Side-chain edits to a nanobody against archaeal transcription factor E

The starting design is a 125-residue nanobody that sits across helices and strands of its target, archaeal transcription factor E. Every structure and outcome here is computed, with no measured affinity behind it.

Target sequence: MVDLNDPVIKGYFINLVGEEGFKVVEKMPEGEVTDEKIAEVTGVLLNIVRRTLFILYENRLAVYRRVRDTDSGWLTYLWRLDLGNL

Starting nanobody: QVQLVESGGGSVQAGGSLRLSCAASGSINDDYDLGWFRQAPGKEREGVAALVLWPRDTYYANSVKGRFTVSLDNAKNTVYLQMNSLKPEDTALYYCAARVSVQDSSGRVISFDYWGQGTQVTVSA

Folding the sequences together gives this model.
Amino acid sequence: MVDLNDPVIKGYFINLVGEEGFKVVEKMPEGEVTDEKIAEVTGVLLNIVRRTLFILYENRLAVYRRVRDTDSGWLTYLWRLDLGNL
Amino acid sequence: QVQLVESGGGSVQAGGSLRLSCAASGSINDDYDLGWFRQAPGKEREGVAALVLWPRDTYYANSVKGRFTVSLDNAKNTVYLQMNSLKPEDTALYYCAARVSVQDSSGRVISFDYWGQGTQVTVSA
């Protein structure tokens, strides 16, 4: 649906999240995924992944849901892109 | 390394209040999630409340929502759990916990959990 190879779309994202942040948008796994997994798959540093996700979330381009990890008792945050109204 | 020391536990009648404190050695930063857990006799340990520093979220178990409040004082490196309207079923050993995540050189993320020794809360009918 959204074409990330379109120069206008690419320019928008690079201005919004930077070159490294655009790697997150471009290479993020399909489905719902943790920030840690995104960092592992994309090769982008975790703090940059987190900054990128927060910016995307503030702009309604990403969403998350909370899941309780029954083994640790801590919450896990599952992220996905939400690019439908771009 | 993080060391966590709880205080503020004690005995109280139902309907009362207590404030638990958890002093942390070292700096608390964006890499730490902070939480309160409890374990009653004969039961498994359960998560009670958490401050998730990223994405800056606060969690409460349904059994304590509206009665308990977790907060952080960065200047004192201290996490608090304010417990109001206490019930006998809140009787448990309460633990402060921290989770830190680091990324190794291969890009793999590793998590470490740190636990305090616990402080007892006893609520009498």

Numbering runs sequentially along each chain, not by an antibody scheme. The target's W74 is surrounded by binder D33 from CDR1, F37 from the framework, and A97 and R99 from CDR3. In CDR2, binder V52, W54 and P55 cover a patch that includes target L53, Y64, Y77 and W79, while binder D57 and Y59 reach target R66 and R68. CDR3 also meets target E36 and L46. Every edit is to the binder and is made on the running best.

1. The first trial combines L to Y at position 34 with R to V at position 99. The leucine only grazes target W74, whereas the arginine lies against it. The variant ranks far lower and has no reliable pose, so neither edit can be singled out.

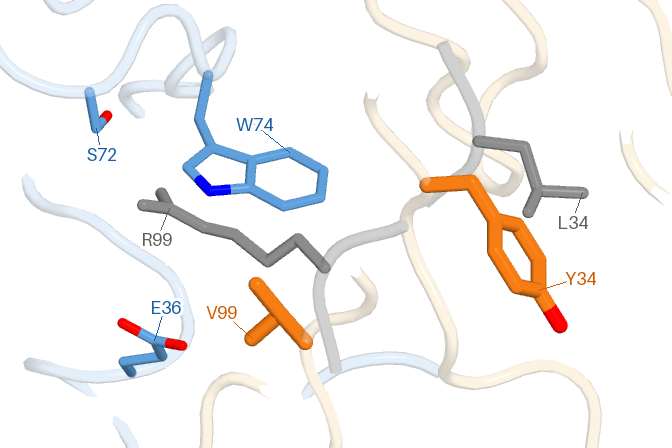
L to Y at position 34 and R to V at position 99, with old side chains gray, new ones orange, and target E36, S72 and W74 blue. The close-ups each come from a single predicted structure, whose polar contacts are dashed; only those that persist from model to model count as bonds in the text.

2. Next come G to W at position 35, at the edge of target W74, and D to E at position 57, where the aspartate salt-bridges target R66 and hydrogen-bonds to target Y77. The calculation disfavors the pair. Its placement is uncertain; either larger side chain might crowd the interface.

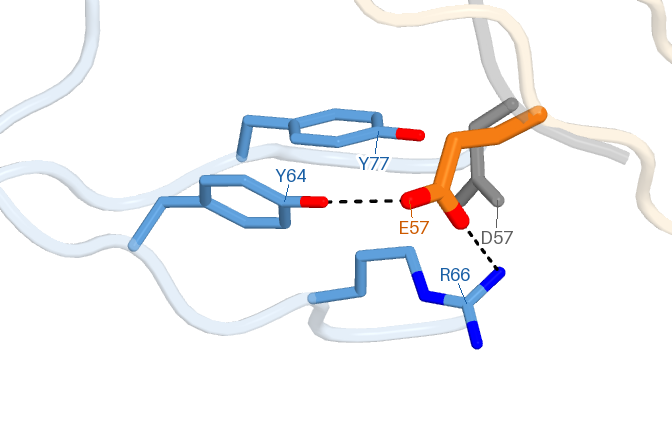
D to E at position 57, with target Y64, R66 and Y77.

3. R to P at position 99 replaces the arginine on target W74, with no other edit. Predicted binding is far worse, and no dependable pose emerges. Losing the long, charged side chain may be responsible, though proline could also distort the backbone.

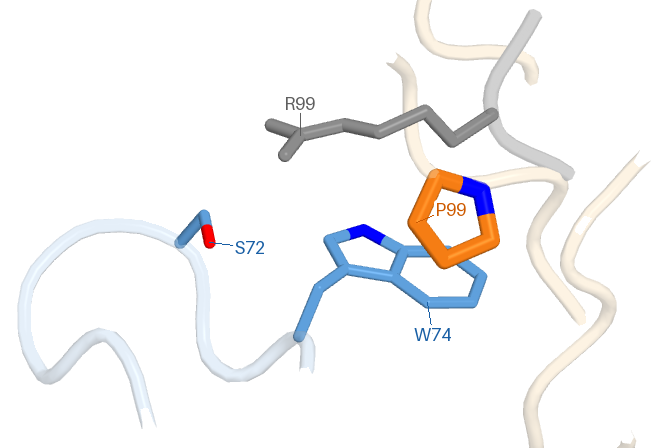
R to P at position 99, laid onto the earlier design's pose beside target S72 and W74.

4. D to N at position 31 neutralizes a CDR1 residue that just brushes target R50. The modelled interface improves, and this becomes the running best. The asparagine hydrogen-bonds to that arginine, which may account for the gain, although charge alone would have argued for aspartate.

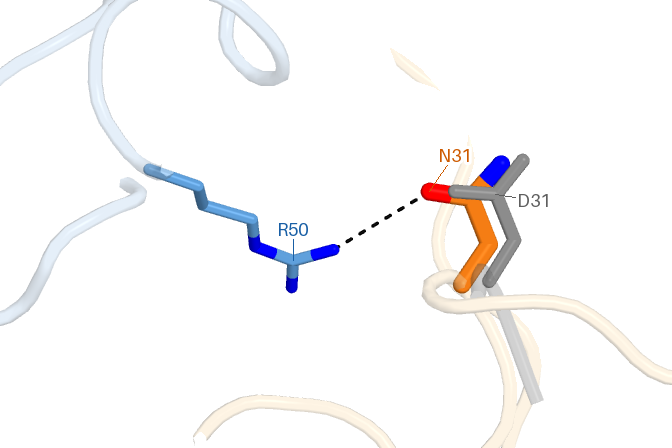
D to N at position 31, beside target R50.

5. With Y to L at position 59, the binder gives up a tyrosine that hydrogen-bonds to target R68 and rests against both it and target L75. The design ranks lower. Leucine keeps only the L75 contact, and binder D30 and T58 lose backbone hydrogen bonds. New contacts from binder N31 and Q103 apparently cannot make up for the tyrosine's reach and hydroxyl.

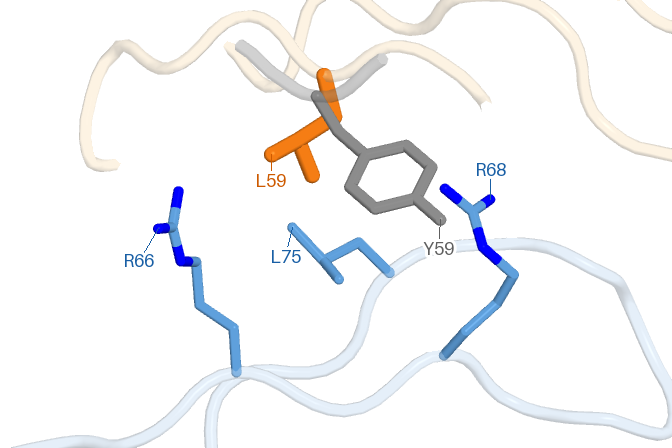
Y to L at position 59, with target R66, R68 and L75.

6. R to L at position 99 exchanges the arginine against target W74 for a branched hydrocarbon. This is strongly disfavored, and the binder cannot be placed with confidence. Hydrophobicity alone seems insufficient beside this tryptophan.

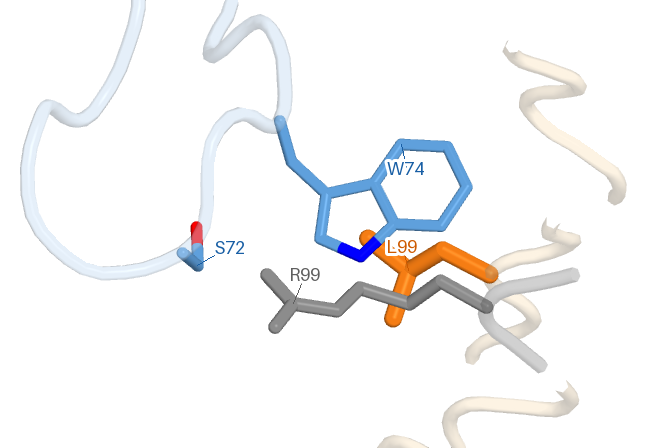
R to L at position 99, near target S72 and W74.

7. P to K at position 55 comes together with R to I at position 99. In the running best, the proline touches target F54 and Y77, and the arginine target W74. The variant is predicted to bind far worse. With no trustworthy pose, and losing the arginine already costly, the lysine's own effect is unknown.

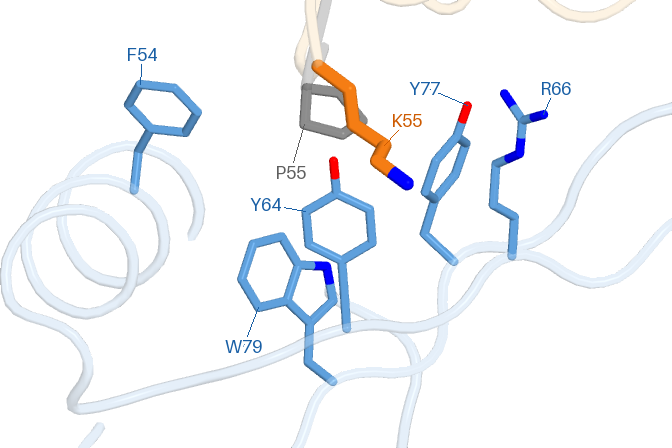
P to K at position 55, laid onto the earlier design's pose with target F54, Y64, R66, Y77 and W79.

8. In CDR3, S to T at position 101 and V to I at position 109 each add a carbon. The serine hydrogen-bonds to target E36, and the valine lies against target E36 and L46. The pair ranks higher and is carried forward. Both new residues keep those contacts, while binder N31 loses its bond to target R50. Snugger packing is plausible, but the credit cannot be divided.

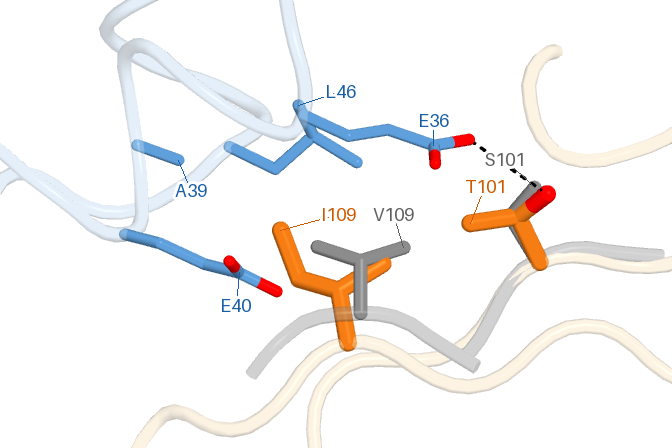
S to T at position 101 and V to I at position 109, with target E36, A39, E40 and L46.

9. R to K at position 99 changes the basic residue lying on target W74. The ranking is essentially unchanged, so the running best keeps arginine. Lysine holds the same contact, and binder N31 regains its bond to target R50. A long, positive side chain may be what counts, as would suit a cation beside an aromatic ring.

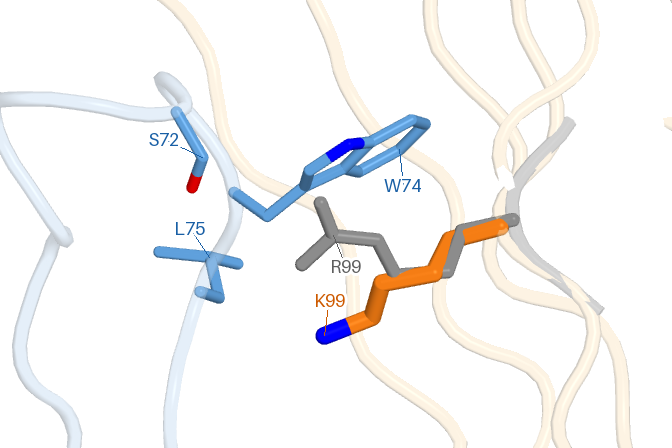
R to K at position 99, with target S72, W74 and L75.

10. L to H at position 34, on the fringe of target W74, accompanies D to N at position 57, which neutralizes the partner of target R66 and Y77. The modelled interface deteriorates sharply, leaving no reliable pose. Asparagine cannot form the salt bridge, but the histidine could equally be at fault.

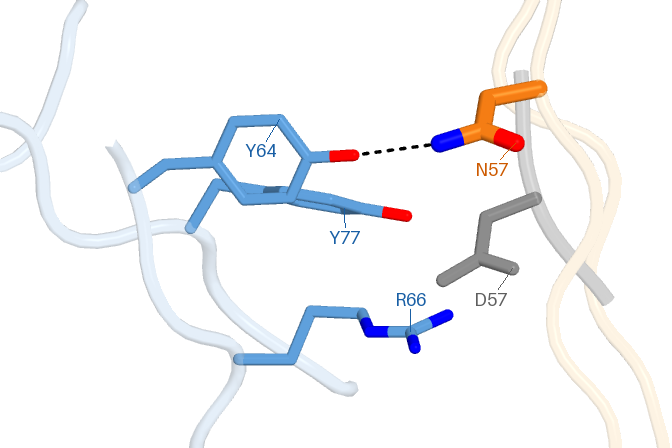
D to N at position 57, with target Y64, R66 and Y77.

11. R to N at position 99 puts a short, neutral amide in place of the arginine on target W74. It ranks far lower. Asparagine still touches the tryptophan, so the contacts do not explain the drop; lost length or charge might.

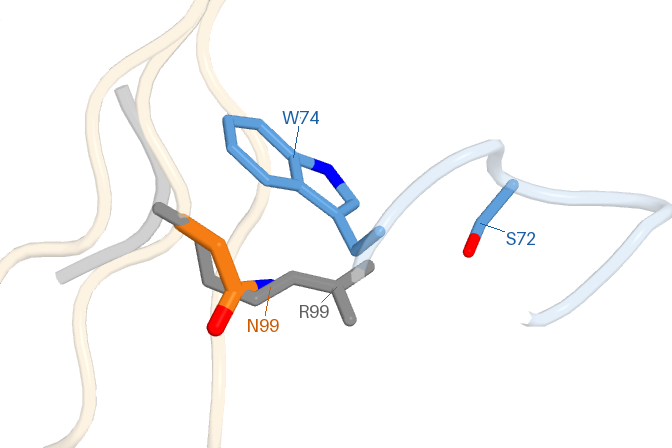
R to N at position 99, beside target S72 and W74.

12. P to L at position 55 replaces a proline that now sits against target Y64 and Y77. The design is predicted to bind far better and becomes the running best. Leucine keeps both tyrosines and reaches target W79, while binder R56 settles against target F54 and binder D30 loses its backbone bond to target R50. The larger nonpolar side chain probably fills this aromatic patch better, and a freer backbone may help.

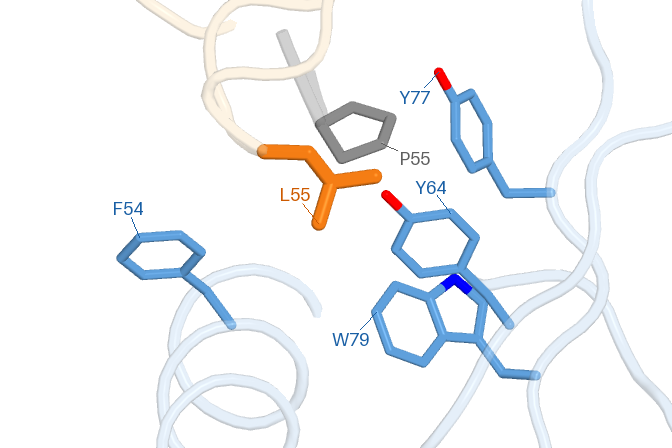
P to L at position 55, among target F54, Y64, Y77 and W79.

13. A to F at position 97 introduces a ring where a methyl group meets target W74. The calculation disfavors it. Phenylalanine keeps that contact, binder A50 joins it, and binder D57 gains a hydrogen bond to target Y64. These additions do not explain the decline, though crowding is possible.

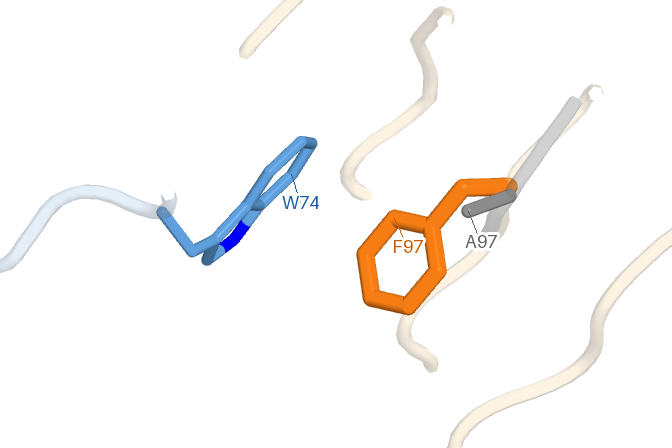
A to F at position 97, next to target W74.

14. Q to R at position 103 alters a glutamine that leans on target L45 and hydrogen-bonds to the backbone of target L46. The modelled interface deteriorates. Arginine only skims this surface, and binder I109 loses touch with target L46, suggesting that the amide helps anchor CDR3.

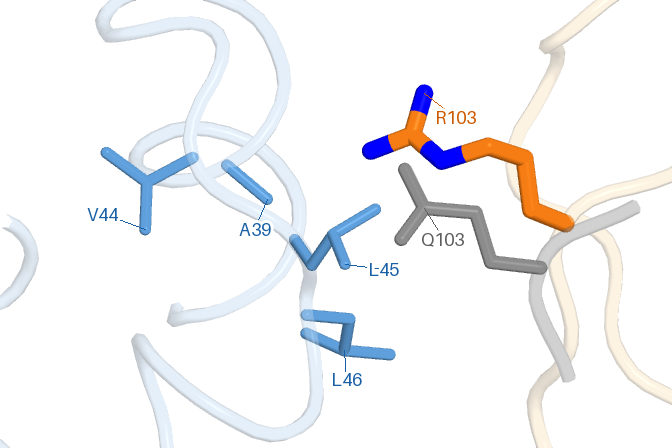
Q to R at position 103, with target A39, V44, L45 and L46.

15. L to M at position 55 is paired with R to K at position 99. The leucine contacts target Y64, Y77 and W79, and the arginine target W74. The variant ranks lower, although all those contacts persist. Since lysine was neutral earlier, suspicion falls on the more flexible methionine, but this trial does not isolate it.

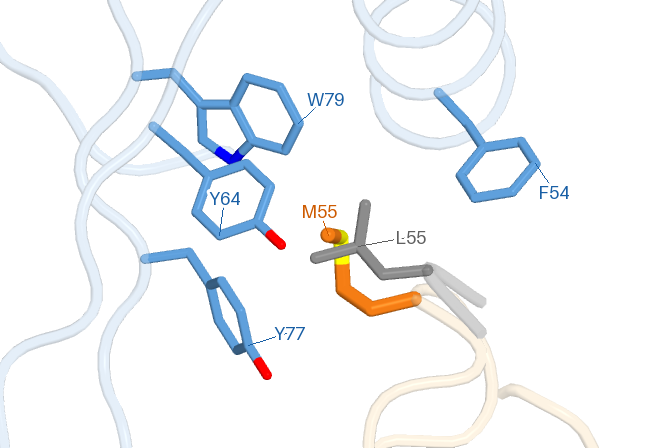
L to M at position 55, with target F54, Y64, Y77 and W79.

16. L to R at position 55 brings a charge to where leucine meets target Y64, Y77 and W79. Predicted binding is far worse. Arginine touches the same rings and adds target Y57, so the likely cost is burying a charged group in a largely nonpolar patch.

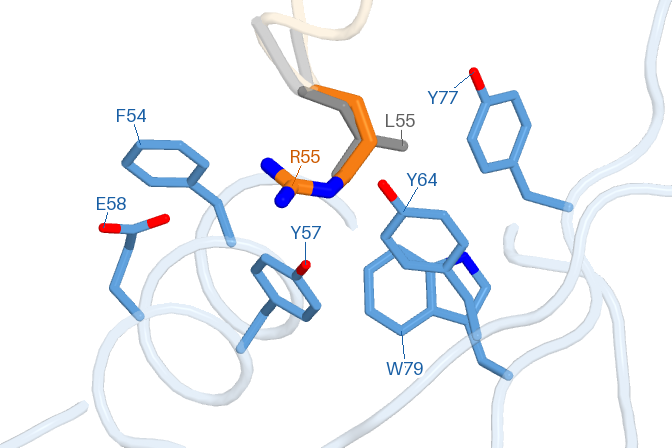
L to R at position 55, with target F54, Y57, E58, Y64, Y77 and W79.

The best design overall comes from trial 12. It carries D to N at position 31, P to L at position 55, S to T at position 101 and V to I at position 109. It ranks far above the start, with a confidently predicted interface. In this model, binder N31 hydrogen-bonds to target N47, and binder T101 rests against target L46.

Final nanobody: QVQLVESGGGSVQAGGSLRLSCAASGSINDNYDLGWFRQAPGKEREGVAALVLWLRDTYYANSVKGRFTVSLDNAKNTVYLQMNSLKPEDTALYYCAARVTVQDSSGRIISFDYWGQGTQVTVSA

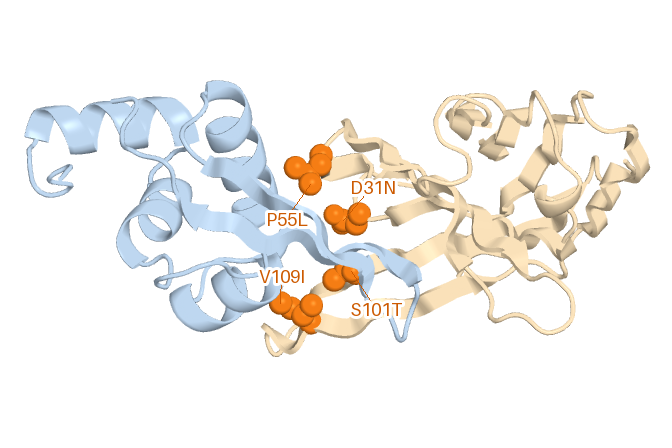
The whole final complex, with the target pale blue, the binder pale orange, and side chains that differ from the start as orange spheres.

The predictions favor a binder that treats the target's aromatic sites differently. Against target Y64, Y77 and W79, they favor nonpolar leucine at binder position 55, beside the unedited binder V52 and W54. Against target W74, they favor a long, positive side chain at binder position 99, arginine or possibly lysine, with a small alanine at 97.

Around these sites, the calculation prefers the binder's Y59 for target R68, its Q103 for the backbone of target L46, a neutral amide at its position 31, and its T101 and I109 taken together. Binder D57 retains its salt bridge to target R66, though it was only ever edited alongside another residue. The choices to avoid in the binder, on these predictions, are uncharged residues at 99, arginine at 55 or 103, a bulky ring at 97 and leucine at 59. Extra contacts alone do not ensure a better-ranked design.